# Editing a nanobody against a Bacteroides DUF4248 protein

The target is a DUF4248 domain-containing protein from an unclassified Bacteroides, and the sequence may be just one domain of it. The site is mostly helical and mixes aromatic, small and charged side chains.

Target sequence: MHQTLTPRSYGVKELASIYFPNIAPASASIRLKRWIRTTPALLTALAETNYRLSSRILTPRQVEIICTEFGQP

Starting nanobody: QVQLQESGGGLVQSGGSLRLSCAASRNSPGVKVDGWYRQAPGNQRELVASIASSGTTAYVDSVKGRFTISRDIAENTVYLQMNSLNPEDTAVYYCKGPEPAGQELYHYWGKGTQVTVSS

The predicted pose of the binder on its target:
Amino acid sequence: MHQTLTPRSYGVKELASIYFPNIAPASASIRLKRWIRTTPALLTALAETNYRLSSRILTPRQVEIICTEFGQP
Amino acid sequence: QVQLQESGGGLVQSGGSLRLSCAASRNSPGVKVDGWYRQAPGNQRELVASIASSGTTAYVDSVKGRFTISRDIAENTVYLQMNSLNPEDTAVYYCKGPEPAGQELYHYWGKGTQVTVSS
Repeated sequence: MHQTLTPRSYGVKELASIYFPNIAPASASIRLKRWIRTTPALLTALAETNYRLSSRILTPRQVEIICTEFGQP
Repeated sequence: QVQLQESGGGLVQSGGSLRLSCAASRNSPGVKVDGWYRQAPGNQRELVASIASSGTTAYVDSVKGRFTISRDIAENTVYLQMNSLNPEDTAVYYCKGPEPAGQELYHYWGKGTQVTVSS
């Protein structure tokens, strides 16, 4: 595993497209949100940072939480 | 192939305790277990406990105060300590984890370990 993400804000579609580069960004976004939704403790941890499933932008903290949980792309 | 391996199930009397363990196979570096689910005959698989890498936990209400999920980072193993067991806890217990990074983001399951609580 190599660190490939810079520590910054990402759009949800932007981050999802890094994890799923071979599908449309909208489809990638749906898939990432489903992954978060089906990982209850992750959703709980993100909710503590004011994340919502309707969010379009992820803070650097939210990106860190996601990448720690799912690994670098 | 990624495989999750549950252990620690068995037969126990009501009021007793069991400790379940879940580890990824040796050939699956970077695979994380994120929770325990259970399925009794005739029912859908239900969440029991989940743990995030941050340490945040989530439990179904029926096990709060009796079950504790924990992680040993060094051993890449997730545990479920089950205390004050009752017959309604009888089920096959499964651990769950997402696919490794850089692949499609699907969930995978262990093969399950039977827990039977006698009255």

Every structure and binding outcome here comes from computation rather than measurement. Residues are numbered sequentially along each chain, with no antibody scheme, and all edits are to the nanobody.

## Round 1: Leu105→Phe

Q: What does Leu105→Phe do in the CDR3 binding loop?

A: It ranks about the same as the start. Neither version can be placed on the target with confidence, so there are no contacts to compare. Leucine stays.

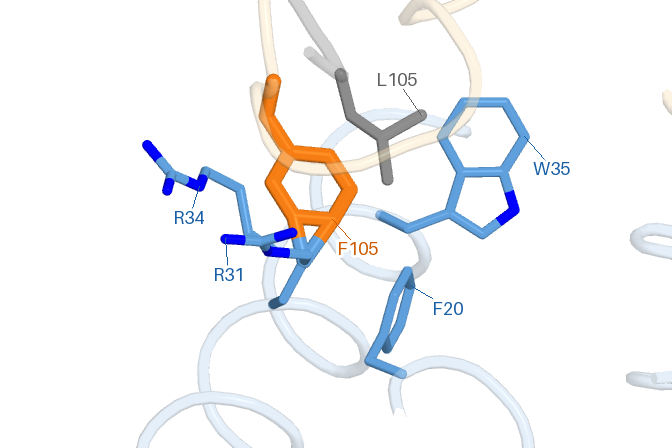
Leu105→Phe near target Phe20, Arg31 and Trp35, with the old binder overlaid on the new pose, the old side chain gray, the new one orange and target residues blue. Dashes in these pictures mark polar contacts in a single prediction; a bond that most other predictions lack is treated as absent in the text.

## Round 2: Pro98→Arg

Q: How does Pro98→Arg, also in CDR3, fare?

A: It ranks better and becomes the best design so far. The proline version has no reliable pose, whereas arginine lies against target Thr39 and Glu69 and forms a salt bridge with the latter. Pairing opposite charges may help, as may removing proline's backbone constraint.

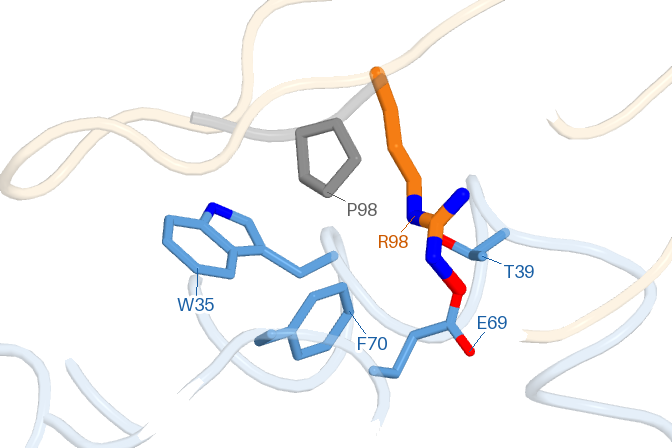
Pro98→Arg beside target Trp35, Thr39, Glu69 and Phe70.

## Round 3: Ser53→Arg

Q: What comes of Ser53→Arg in CDR2?

A: The design is predicted to bind more tightly, and Arg53 is carried forward with Arg98. Serine and arginine both contact target Thr68 and Glu69 and make a backbone hydrogen bond to Glu69, while serine's additional hydrogen bond is lost. The contacts do not explain the gain, though extra positive charge near the glutamate might.

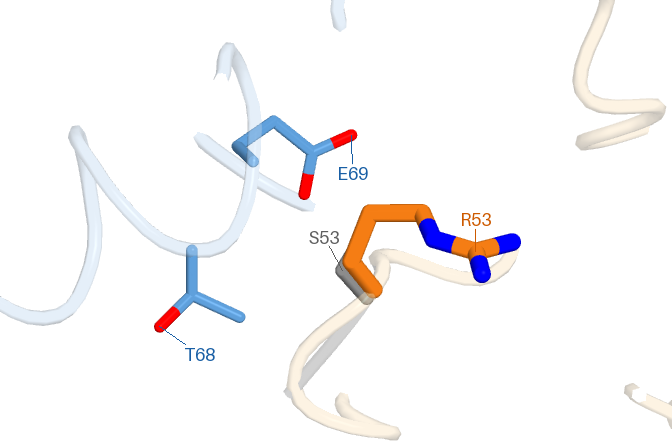
Ser53→Arg with target Thr68 and Glu69.

## Round 4: Ala52→Ser

Q: Does adding a hydroxyl to CDR2 through Ala52→Ser matter?

A: The ranking hardly moves. Either small side chain rests against target Ala41, and the hydroxyl gains no hydrogen bond to the target. Alanine stays.

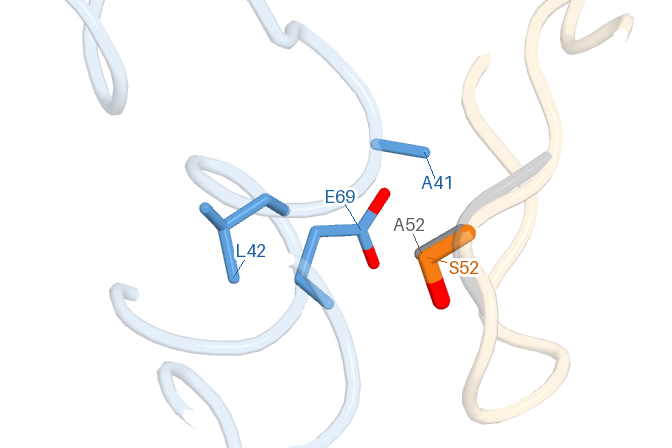
Ala52→Ser near target Ala41, Leu42 and Glu69.

## Round 5: Ser50→Tyr

Q: What happens with Ser50→Tyr in CDR2?

A: It ranks far worse and is dropped. Serine only grazes target Pro40 and Ala41, and with tyrosine the nanobody can no longer be placed reliably. The ring is probably too large for this space.

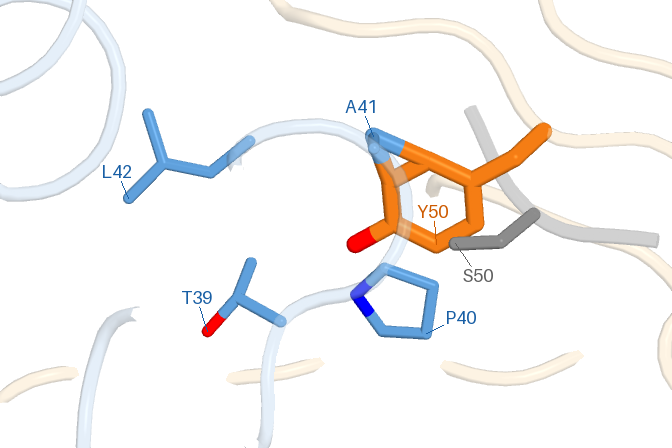
Ser50→Tyr beside target Thr39, Pro40, Ala41 and Leu42.

## Round 6: Gln103→Gly

Q: What follows when Gln103→Gly removes a CDR3 side chain?

A: Predicted binding is essentially unchanged, and glutamine stays. Glycine gives up the contact with target Phe20 but keeps the backbone hydrogen bond to target Arg31, which suggests that the side chain adds little.

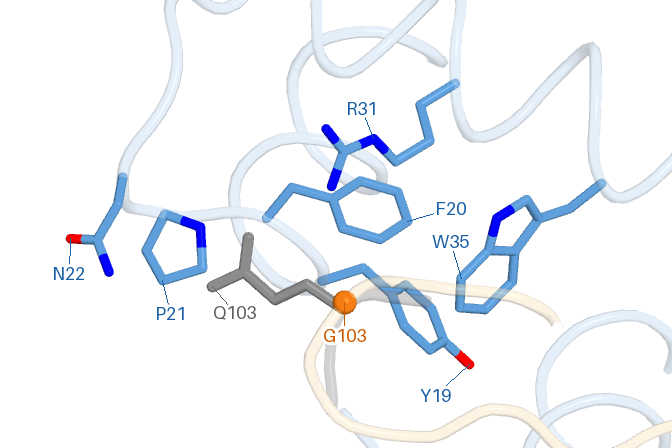
Gln103→Gly among target residues including Phe20, Arg31 and Trp35.

## Round 7: Ile51→Val

Q: How does Ile51→Val in CDR2 compare?

A: It ranks about level with the best design so far and is not kept. Both residues merely brush target Ala41, so trimming one carbon changes little at the interface.

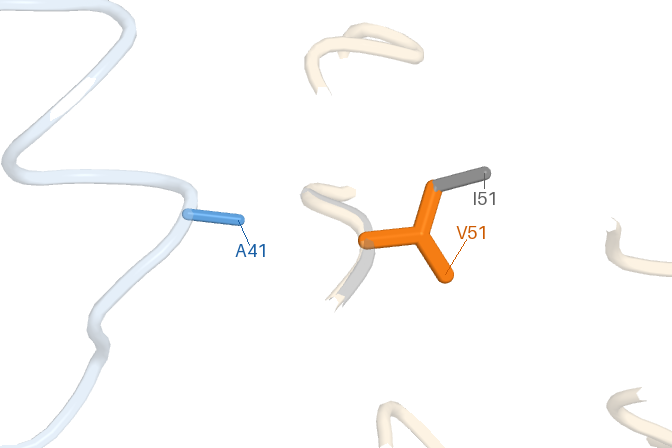
Ile51→Val with target Ala41.

## Round 8: Arg98→Asn

Q: What does Arg98→Asn, which removes a CDR3 charge, do?

A: The design ranks about the same, so arginine stays. Asparagine scarcely reaches target Thr39 and Glu69 and loses the salt bridge. However, nanobody Lys32 now pairs with that glutamate, and nanobody Arg53 gains a hydrogen bond to its backbone. These new contacts may compensate.

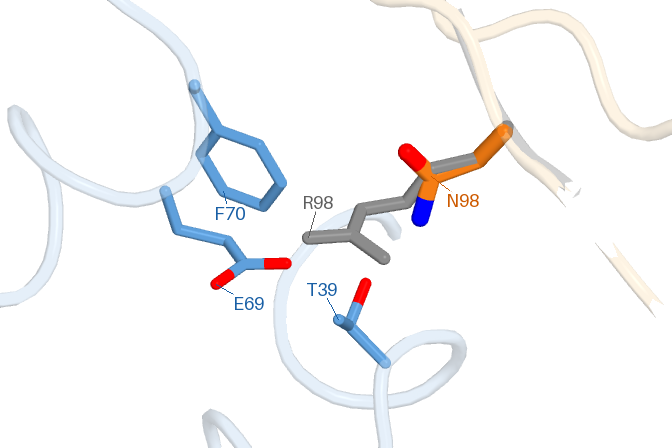
Arg98→Asn near target Thr39, Glu69 and Phe70.

## Round 9: Ala58→Gln

Q: Where does Ala58→Gln in CDR2 leave the design?

A: It is predicted to bind far more weakly, and the edit is discarded. Alanine sits against target Ala41, while glutamine meets target Pro40 instead. A long polar side chain seems ill suited to so close an approach.

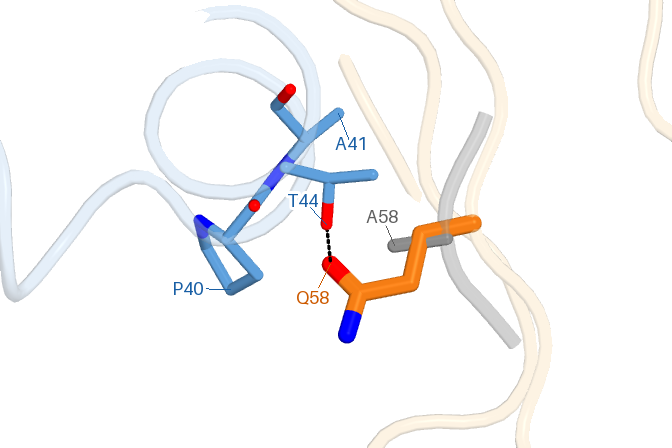
Ala58→Gln beside target Pro40, Ala41 and Thr44.

## Round 10: Thr57→Val

Q: Does Thr57→Val in CDR2 make a difference?

A: Hardly any shows in the ranking, and threonine stays. It skims target Ala41 and Thr44, and the similarly shaped valine skims only Thr44. The hydroxyl appears dispensable.

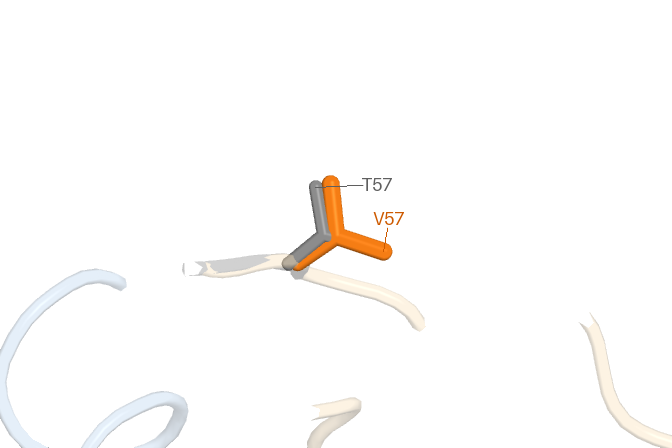
Thr57→Val, with no target residue close enough to be drawn.

## Round 11: Leu105→Ala

Q: What is the effect of Leu105→Ala in CDR3?

A: The design ranks worse, so leucine stays. Leucine contacts target Trp35 and Phe70, but alanine reaches only Trp35. Nanobody Pro100 also loses both rings, and nanobody Gln103 loses target Phe20.

Elsewhere, nanobody Asp34 comes near the like-charged target Glu69, while nanobody Ser50 gains contact with target Pro40 and a hydrogen bond to the backbone of target Ala41. Leucine's bulk probably helps seat CDR3 on the aromatic patch.

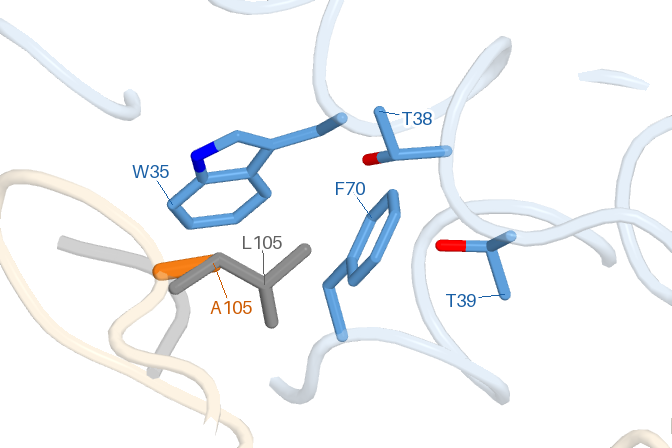
Leu105→Ala with target Trp35, Thr38, Thr39 and Phe70.

## Round 12: Thr57→Trp

Q: How does CDR2 respond to Thr57→Trp?

A: Predicted binding is far weaker, and the edit is dropped. Threonine's faint contacts with target Ala41 and Thr44 give way to a complex with no dependable pose. Since valine is tolerated here, size is the likely problem.

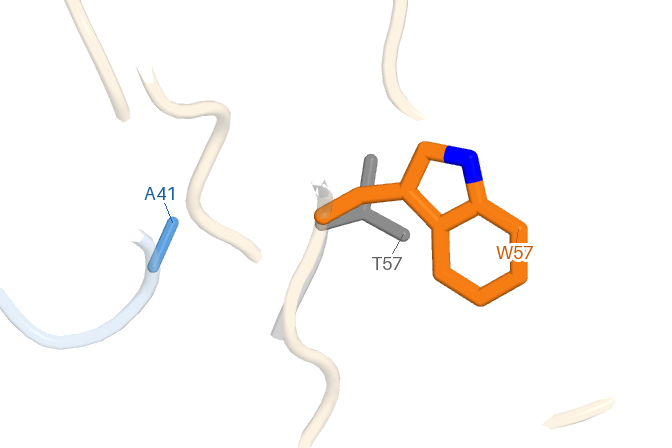
Thr57→Trp near target Ala41.

## Round 13: Pro100→Ile

Q: What does Pro100→Ile do in CDR3?

A: It ranks better, joining Arg53 and Arg98 in the best design so far. Like proline, isoleucine lies against target Trp35 and Phe70. Nanobody His107 gains a hydrogen bond to target Thr38, while nanobody Thr56, Arg98 and Leu105 lose close packing with target Thr44, Glu69 and Phe70, respectively.

The branched hydrophobic side chain may fit the rings better, or the loop may settle differently without proline. These mixed changes leave the cause uncertain.

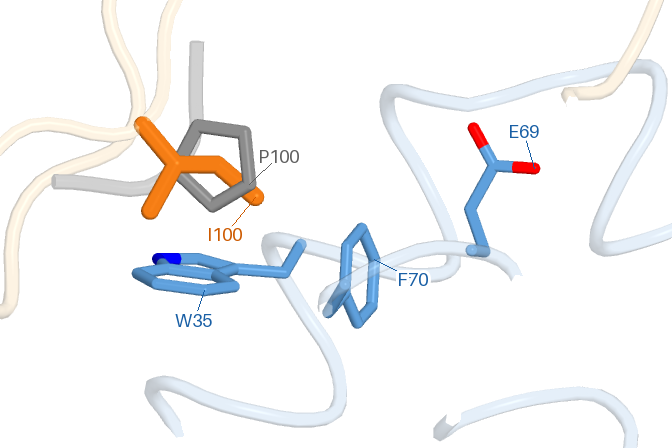
Pro100→Ile beside target Trp35, Glu69 and Phe70.

## Round 14: Ala52→Ser

Q: With Ile100 in place, how does Ala52→Ser in CDR2 fare?

A: Again the ranking is about level, and alanine stays. Both residues contact target Ala41, as they did before.

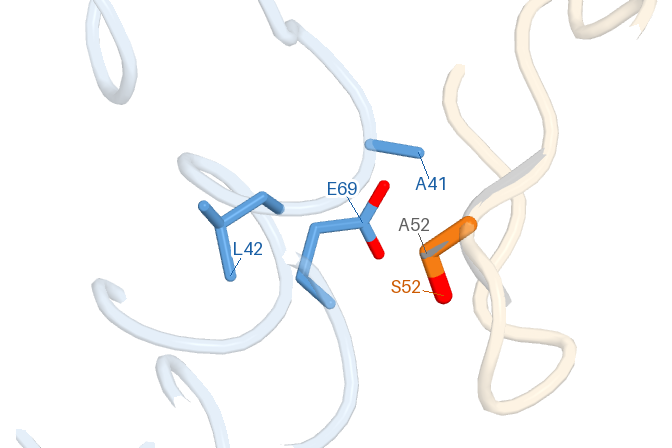
Ala52→Ser with target Ala41, Leu42 and Glu69.

## Round 15: Ala58→Val

Q: What about Ala58→Val in CDR2?

A: It is predicted to bind about as tightly and is not adopted. Valine keeps alanine's contact with target Ala41 and adds target Pro40, while nanobody Thr56 regains target Thr44. A compact nonpolar residue seems to fit where glutamine does not, though the extra contacts bring no clear benefit.

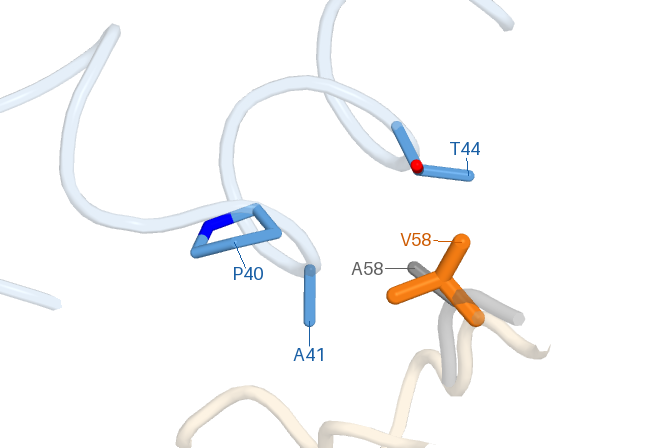
Ala58→Val near target Pro40, Ala41 and Thr44.

## Round 16: Ser50→Asp

Q: What happens when Ser50→Asp puts an acid in CDR2?

A: The design ranks much as before, so serine stays. Aspartate sits more snugly against target Pro40 and Ala41 and hydrogen bonds to the latter's backbone. The cost of stripping water from its charge may offset those gains.

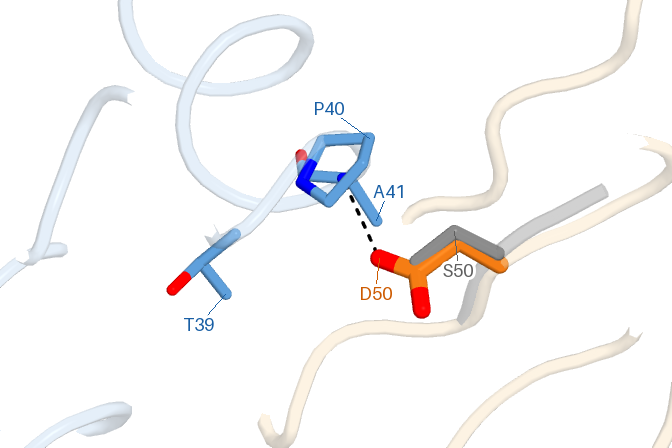
Ser50→Asp beside target Thr39, Pro40 and Ala41.

## The final design: Ser53→Arg + Pro98→Arg + Pro100→Ile

The best design overall carries Ser53→Arg + Pro98→Arg + Pro100→Ile. It ranks far better than the start, and its interface is predicted with moderate confidence.

Final nanobody: QVQLQESGGGLVQSGGSLRLSCAASRNSPGVKVDGWYRQAPGNQRELVASIARSGTTAYVDSVKGRFTISRDIAENTVYLQMNSLNPEDTAVYYCKGREIAGQELYHYWGKGTQVTVSS

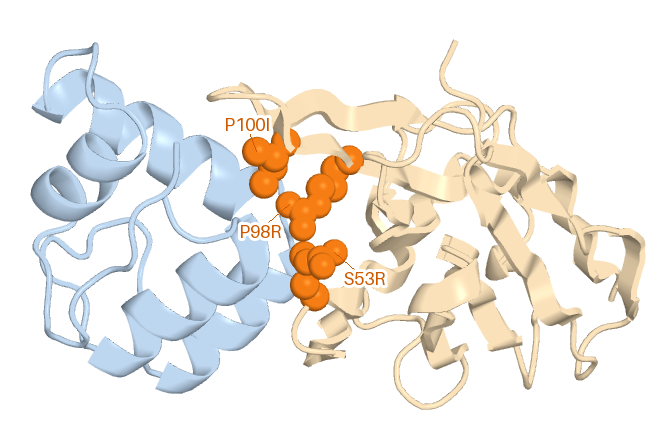
The whole final complex, with the target pale blue, the nanobody pale orange and the side chains that differ from the start as orange spheres.

## What this target wants from a binder

The predictions favor sizeable hydrophobic CDR3 side chains on the target's aromatic patch. Nanobody Ile100 covers target Trp35 and Phe70, and nanobody Leu105 also meets that tryptophan.

They also favor positive charge around target Glu69, supplied by nanobody Arg53 and Arg98, although asparagine at 98 does about as well, with nanobody Lys32 forming the salt bridge. In the final model, nanobody Glu104 and the backbone of Gln103 engage target Arg31, and nanobody His107 hydrogen bonds to target Thr38, but no edit tests these bonds directly.

Facing target Pro40, Ala41 and Thr44, the predictions favor compact CDR2 residues: serine or aspartate at 50, alanine or serine at 52, threonine or valine at 57, and alanine or valine at 58. They argue against large rings at 50 or 57, glutamine at 58, and shrinking Leu105 to alanine.